Designing a minibinder against a GGDEF domain-containing protein

The target is a GGDEF domain-containing protein from Oceanobacillus.

Target sequence: MTGVNNRIAFLRSLKNIEGTLDKKYILAIVDIDNFKKINDTWGHYSGDECIVQFSRVLKENSEKYTPYRYGGDEFCLIFQDIDLEEAEEICGRIQEQLNKVDIKKLPDLNLTTSIGMAVYIDEMEVSEWFGCADRALYQAKEVRNAIRVY

Starting binder sequence: SDPEERRRRILRRIDFFFLRYEDEMGDEALEAYAALGDADDPEEFRRRLDAFREAIHRSSDRLARRLERALSDL

Co-folded model of the target and the binder:
């Protein structure tokens, strides 16, 4: 439907990263702000359209880093061999481009995203790495349309 | 307190359990895991979670202990 990799592909990518020592990885968890409210207000068809547009923006603005759809409104990016400042800049551009999306059937909707990020540390289990990014995401959701780093 | 948030957290724990132990899971447990991701509502999710737990328990006491540990604070 959206042209992004699925949940199992994401999990397999994490497994392949676990224990590596010679590469740098940064995980970003990207969540659509107010997605339940969008579905409740406009129906699931409108929520599906938001997912389609969000997936397109994510693919177009994630450079060589293939996005994954982990859940209904949750997406993930894995950055490799770039520093945190560069990864944050990519995520910021994604947010900027998402703010420009105009869904014709929903002209009053301002589509935004919250992003939580964490650097992979070589003795970390991938479940811990995901948990760190998820805690940062929780902090970003307190403000919305924000990026937080663990 | 949010049922969707609780379901998401449980699924996350089971996803990482799957990644770690998939080679030790039998066909019944793998089928139940796949079905769990497709649950549409909280009652269906609870039913499929119970079925997954039962399948793990039938296959290995050791895996069952590992699963319950992974879910213990939810």
């Amino acid at each position: 439907m959206t042209g992004v990799n699925n949940r199992i592909a994401f999990l397999r990518s994490l497994k392949n990263i676990e224990g590596t020592l010679d590469k740098k990885y940064i995980l970003a968890i990207v969540d659509i702000d107010n997605f339940k409210k969008i579905n409740d207000t406009w129906g699931h068809y409108s929520g599906d359209e938001c997912i389609v547009q969000f997936s397109r923006v994510l693919k177009e603005n994630s450079e060589k880093y293939t996005p994954y759809r982990y859940g209904g409104d949750e997406f993930c990016l894995i950055f490799q061999d770039i520093d945190l400042e560069e990864a944050e800049e990519i995520c910021g551009r994604i947010q900027e481009q998402l703010n420009k999306v105009d869904i014709k059937k929903l002209p009053d909707l301002n589509l935004t995203t919250s992003i939580g990020m964490a650097v992979y540390i070589d003795e970390m289990e991938v479940s811990e790495w995901f948990g760190c990014a998820d805690r940062a995401l929780y902090q970003a959701k307190e403000v919305r349309n924000a990026i937080r780093v663990y | 307190s949010d049922p969707e948030e609780r379901r998401r957290r449980i699924l996350r724990r089971i996803d990482f359990f799957f990644l770690r132990y998939e080679d030790e899971m039998g066909d019944e447990a793998l089928e139940a895991y796949a079905a769990l991701g497709d649950a549409d509502d909280p009652e269906e999710f609870r039913r499929r979670l119970d079925a997954f737990r039962e399948a793990i328990h039938r296959s290995s006491d050791r895996l069952a202990r590992r699963l319950e540990r992974a879910l213990s604070d939810l």

Every structure and outcome here comes from computed predictions of the interface, and no affinity has been measured.

1. What does L19V, in the binder's first helix, do to the starting design? Result: the modelled interface improves, and this candidate becomes the current lead. Valine packs against target L11 and K15 as leucine did, though the backbone hydrogen bond to K15 disappears. Binder D23 gains a salt bridge to target K15, and binder L11 now meets target R7. A shorter hydrophobic side chain may let its neighbours settle closer.

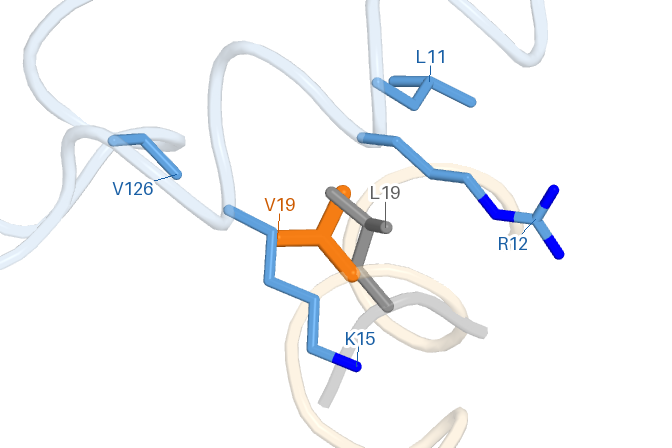
L19V beside target L11, R12, K15 and V126, with the old side chain gray, the new one orange and target residues blue. Throughout, dashed lines are the polar contacts of just the one model drawn; a bond that most other predictions lack is treated as absent in the text.

2. What happens when D15Q and F16Y in helix 1 join Y33L in helix 2? Result: predicted affinity decreases sharply, and the lead stands. The binder can no longer be placed with confidence. In the lead, D15 forms a salt bridge with target R7 and a hydrogen bond with target Y70, F16 lies against target L11, L14, V126, S127 and F130, and Y33 hydrogen-bonds to target R7. Any of these changes could be responsible.

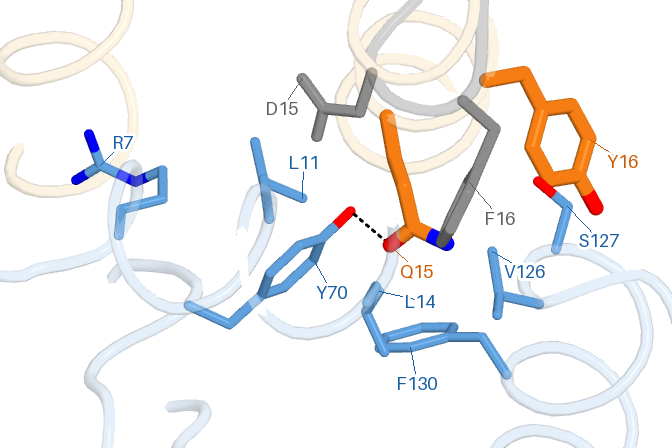
D15Q and F16Y with target R7, L11, L14, Y70, V126, S127 and F130.

3. How does helix 1 respond to R12L, V19D and E22L? Result: the modelled interface deteriorates badly, and the candidate is dropped. No reliable binding arrangement emerges. The mutations remove the charges that pair binder R12 with target D134 and binder E22 with target R12 and K15, and put a carboxylate where valine touched target L11. Each is a plausible cost, but they cannot be separated here.

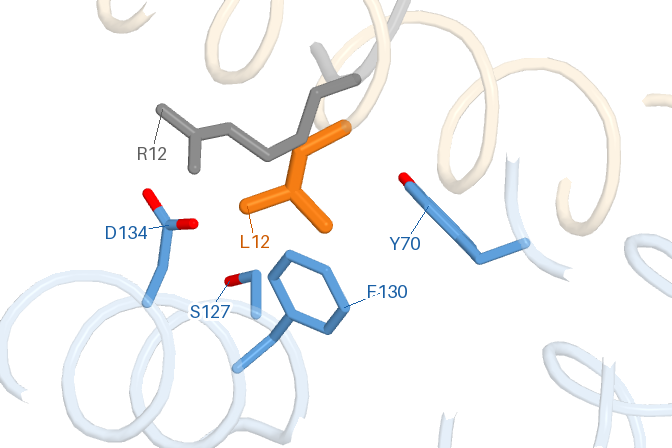
R12L near target Y70, S127, F130 and D134.

4. What follows from D61G and R69E in helix 4? Result: predicted affinity is essentially unchanged, so the lead stays. Neither position makes a lasting contact with the target, before or after, which probably explains the tolerance. Binder R12 picks up a salt bridge to target E74 without evident benefit.

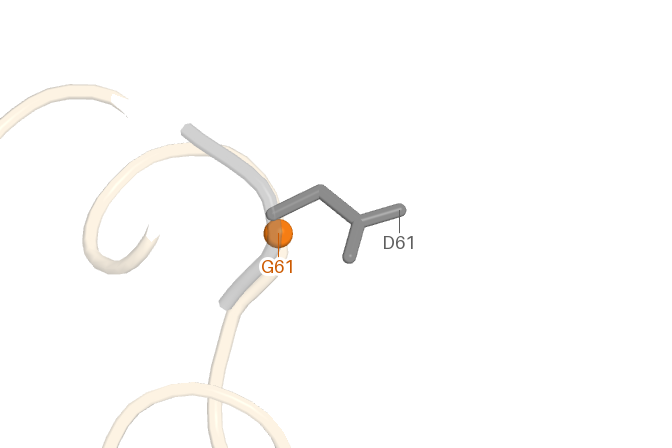
D61G, with no target residue near enough to be drawn.

5. How does the binder fare with L11N in helix 1, A34V in helix 2 and L74V at its C-terminus? Result: predicted affinity increases, and all three mutations enter the lead. Binder position 11 gives up its packing on target R7, V34 grazes target I8, and position 74 stays clear of the target. Binder R12 gains the salt bridge to target E74, but that also appeared in candidate 4 with no advantage. The contacts leave this gain unexplained.

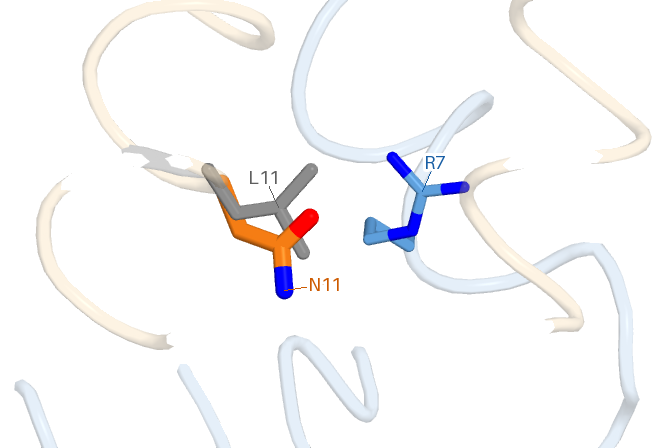
L11N beside target R7.

6. What comes of G37Y in helix 2 with D40P in the following loop? Result: the modelled interface holds about level, and neither mutation is kept. Glycine only brushed target R7, whereas tyrosine packs on target V4 and R7. Position 40 stays out of the interface. There is evidently room for a ring at 37, but the extra contact brings no net gain in this pairing.

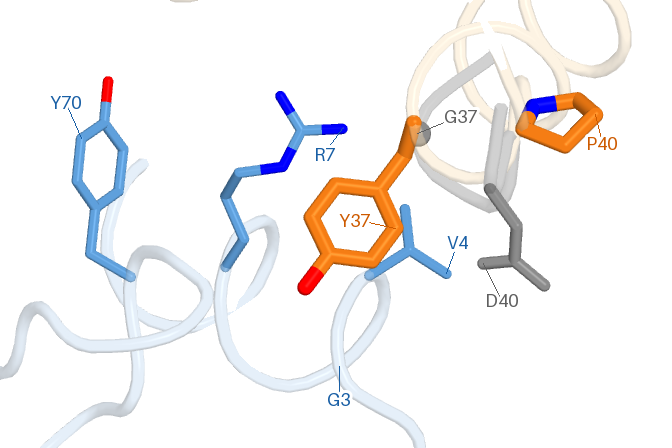
G37Y and D40P with target G3, V4, R7 and Y70.

7. And if G37Y comes with R20K in helix 1 and L30V in helix 2? Result: predicted affinity decreases, leaving the lead in place. Y37 packs on target G3, V4 and R7, while position 30 remains out of contact. Binder R20 has no persistent partner in the lead, and lysine only skims target E125. Meanwhile binder E22 loses its salt bridge to target K15, a possible cost that no single mutation can be blamed for.

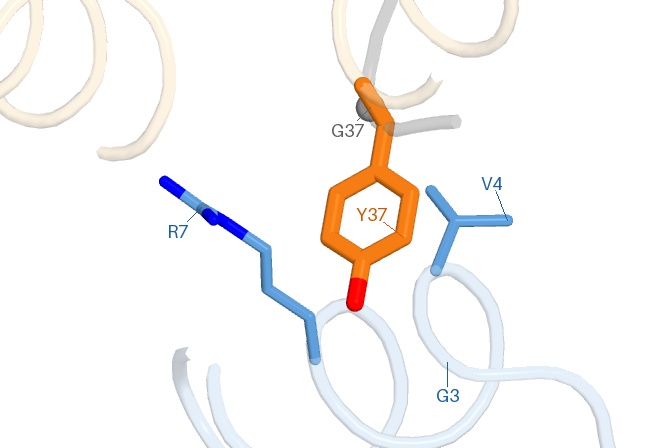
G37Y against target G3, V4 and R7.

8. What does R20N do alone? Result: the modelled interface deteriorates, and R20 stays. Asparagine makes only glancing contact with target K15. Binder E22 and D23 both lose their salt bridges to that lysine, and F16 loses contact with target L11. Arginine may therefore act indirectly, perhaps by steadying the helix or positioning the nearby acidic side chains.

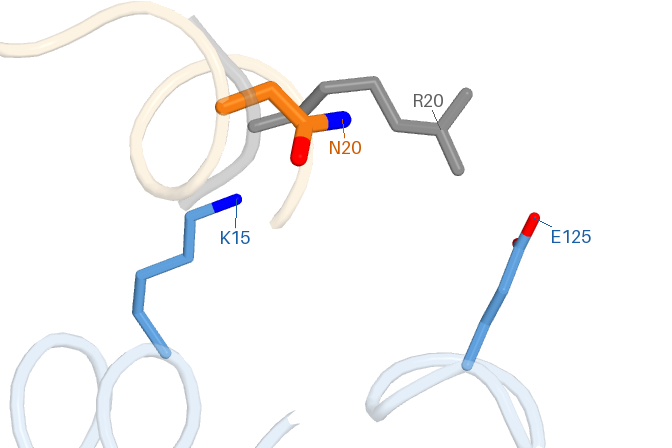
R20N near target K15 and E125.

9. What is the effect of F16Y by itself? Result: there is a large decrease in predicted affinity, and the lead keeps F16. Tyrosine still meets target S127 and F130 but loses target L11, L14 and V126. The added hydroxyl probably fits poorly among these hydrophobic side chains, where burying a polar group is costly. This mutation alone could account for much of the decline in candidate 2.

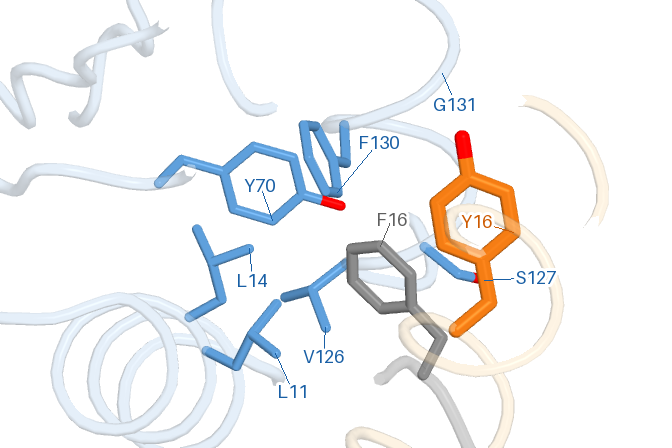
F16Y among target L11, L14, Y70, V126, S127, F130 and G131.

10. Where does pairing E22S with G37Y take the design? Result: the modelled interface deteriorates, so the pair is set aside. Binder E22 formed salt bridges with target R12 and K15, whereas the short, neutral serine hardly reaches K15. Y37 packs on target R7 and hydrogen-bonds to the backbone of target Y70. Binder V19 gains a backbone hydrogen bond to target K15, and F16 loses target L11. Since G37Y was tolerated in candidate 6, the missing charge is the likelier cause.

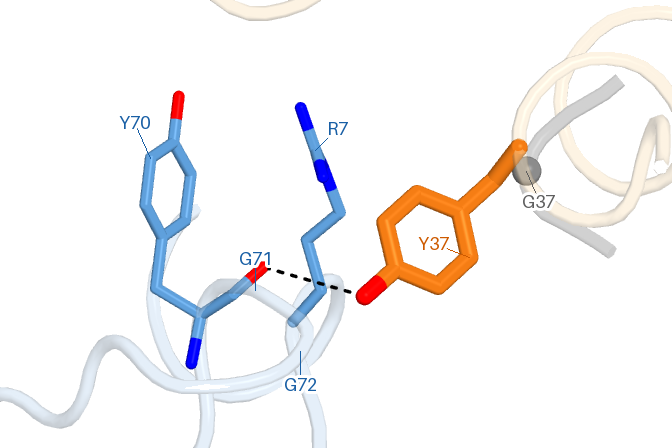
G37Y with target R7, Y70, G71 and G72.

11. What do D15L, F16V and E22W do together? Result: predicted affinity decreases steeply, and the lead is retained. The binder shifts on the target. L15 packs on target F10, L11, Y70 and F130 but cannot make aspartate's salt bridge or hydrogen bond. W22 lies against target L11, R12 and K15 without pairing any charge, and V16 reaches only target S127. The new hydrophobic contacts apparently cannot make up for the lost polar links and phenyl ring.

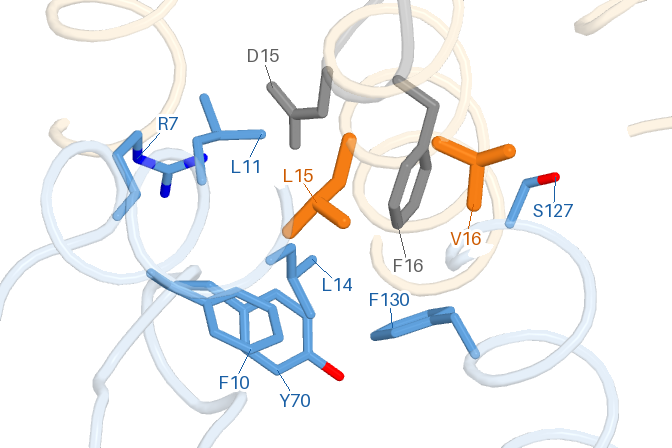
D15L and F16V with target R7, F10, L11, L14, Y70, S127 and F130.

12. How do R12L and V34E compare with the current lead? Result: predicted affinity stays about the same, and neither is adopted. Binder position 12 loses its salt bridges to target E74 and D134, but leucine still packs on target F130 and adds Y70. E34 rests against target I8, and F16 loses target L11. Packing may be enough at position 12, which points suspicion in candidate 3 toward V19D or E22L.

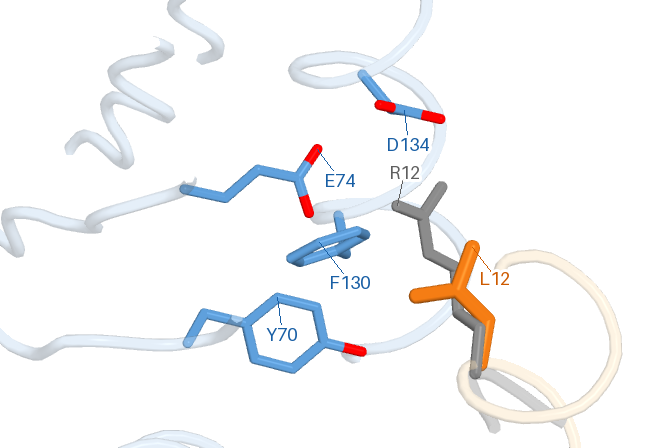
R12L beside target Y70, E74, F130 and D134.

13. What does the single mutation F16L bring? Result: the modelled interface deteriorates, and F16 remains. Like tyrosine, leucine keeps target S127 and F130 while losing L11, L14 and V126, though the penalty is milder. Being hydrophobic is apparently not enough: the site seems to favor a side chain as large and flat as phenylalanine, with no polar tip.

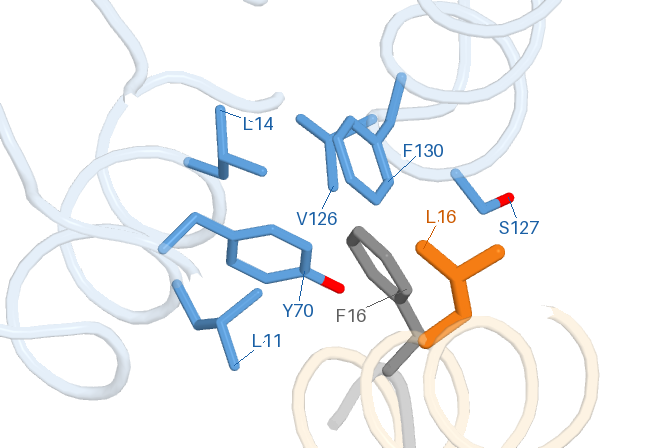
F16L among target L11, L14, Y70, V126, S127 and F130.

14. What happens with R8F and R20W, both in helix 1? Result: predicted affinity decreases by a wide margin, and both are discarded. Binder R8 paired with target E74, although it also sat near the like charge of target K141; phenylalanine merely brushes target D134. W20 packs on target K15, E18 and V126, but the salt bridges from binder R12 to target E74 and binder E22 to target K15 vanish. Trading charge pairs for aromatic bulk probably costs more than it returns here.

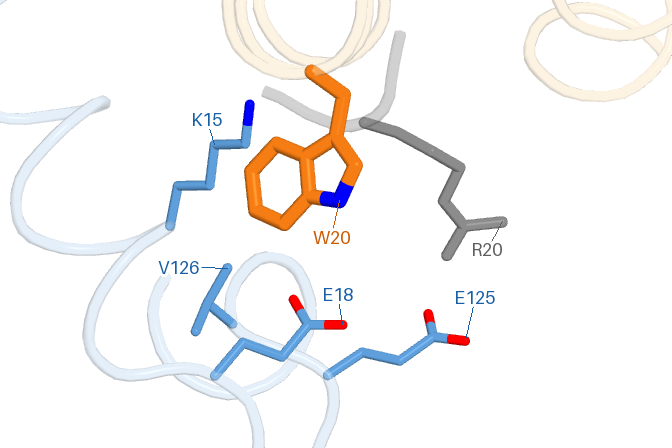
R20W with target K15, E18, E125 and V126.

15. How does F18Y fare alongside R20S? Result: the modelled interface deteriorates, and the lead carries on. Binder F18 packs on target I8 and L11, while tyrosine keeps only I8. S20 scarcely touches target K15, and binder E22 and D23 lose their salt bridges to it. Every replacement of R20 so far has coincided with E22 losing that link, which supports an indirect role for arginine.

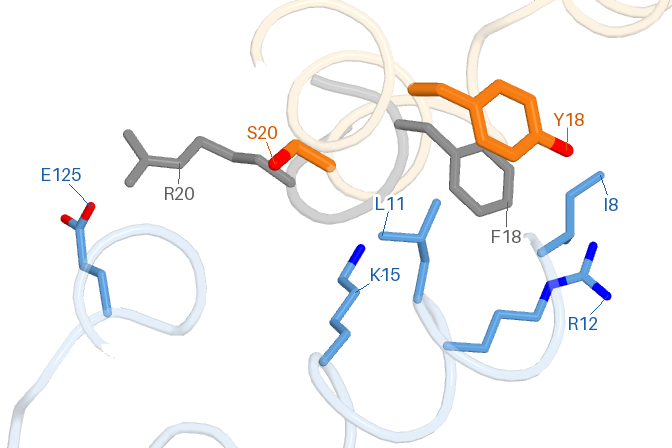
F18Y and R20S with target I8, L11, R12, K15 and E125.

16. And F18Y on its own? Result: predicted affinity decreases, so F18 is kept. This time tyrosine holds target L11 and loses I8. Binder D15 gains packing on target R7, while F16 loses target L11. In both candidates carrying Y18, the ring meets just one of its hydrophobic partners, suggesting that the hydroxyl disturbs how it sits.

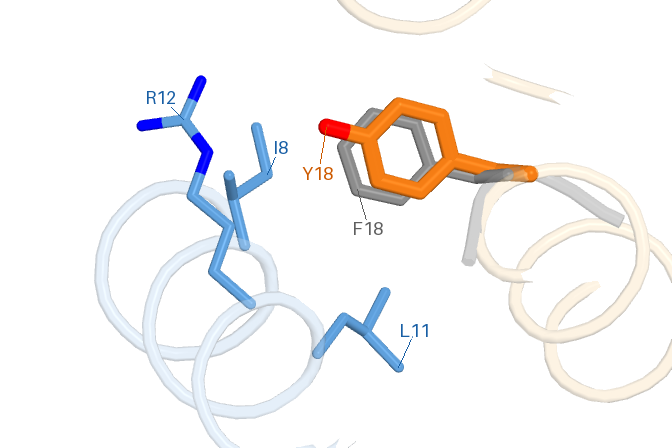
F18Y beside target I8, L11 and R12.

17. What do Y33I and G37Y do together in helix 2? Result: the modelled interface improves, and this candidate takes over as lead. Position 33 gives up its hydrogen bond to target R7 and its packing on target I8, and Y37 now packs on both. Binder F18 and E22 gain packing on target R12, though F16 loses target L11. Earlier G37Y candidates kept Y33 and did not improve, so isoleucine may make room for the new ring, but neither mutation was tested alone.

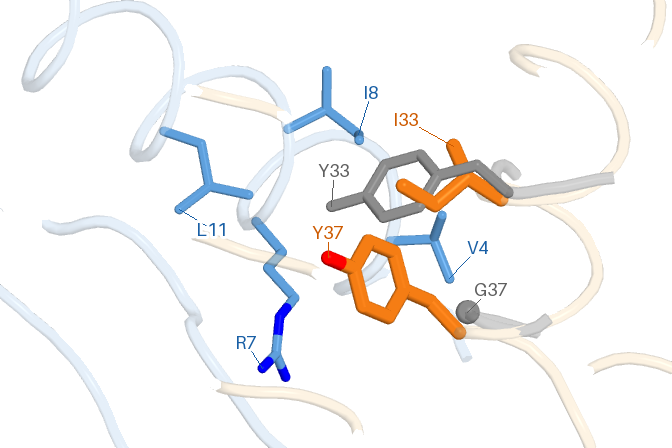
G37Y and Y33I with target V4, R7, I8 and L11.

18. What follows from V19Y, V34L and Y37A? Result: predicted affinity decreases, and the lead is unchanged. The binder moves on the target. Y19 leaves target L11, packs on target K15, E18 and V126, and hydrogen-bonds to E18. L34 meets target N6 and I8, while A37 exchanges the ring's packing for a backbone hydrogen bond with target G72. Binder R8 and N11 gain polar links to target D134 and R7, respectively. However, F16 loses target L14, V126 and F130, which probably outweighs these additions.

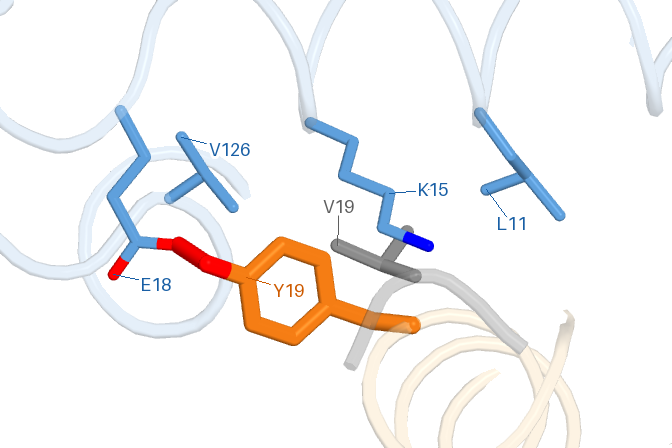
V19Y near target L11, K15, E18 and V126.

The best design overall is candidate 17, carrying L11N, L19V, Y33I, A34V, G37Y and L74V. Its interface is modelled with confidence, and its predicted affinity is far higher than the starting design's.

Final binder sequence: SDPEERRRRINRRIDFFFVRYEDEMGDEALEAIVALYDADDPEEFRRRLDAFREAIHRSSDRLARRLERALSDV

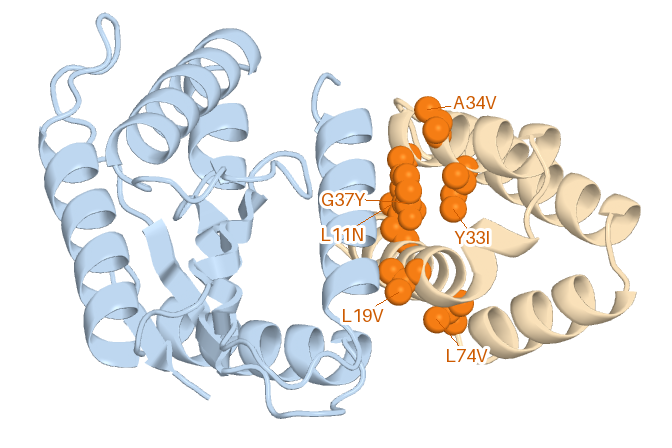
The final complex, with the target pale blue, the binder pale orange and side chains that differ from the start as orange spheres.

What does this target want from a binder? The predictions favor a first helix with hydrophobic contacts flanked by charge pairs. Phenylalanine suits binder position 16, against target L14, V126, S127 and F130, and position 18, against target I8, L11 and R12. Valine does better than leucine at 19, beside target L11 and K15. In helix 2, Y37 covers target R7 and I8, and is favored in combination with I33.

The favored designs also keep acidic side chains facing the target's basic ones: binder D15 pairs with target R7 and hydrogen-bonds to Y70, binder E22 pairs with target R12 and K15, and binder D23 with target K15. The case for these is less direct, since none was mutated alone. Binder R12 meets target F130 and D134, though leucine appears tolerable there, and R20 seems worth keeping despite having no steady partner.

The predictions argue against tyrosine at 16 or 18, smaller side chains at 16, and combinations that strip the charges from 15 or 22. They also discourage added bulk that gains contacts while breaking salt bridges or drawing F16 away from its hydrophobic site.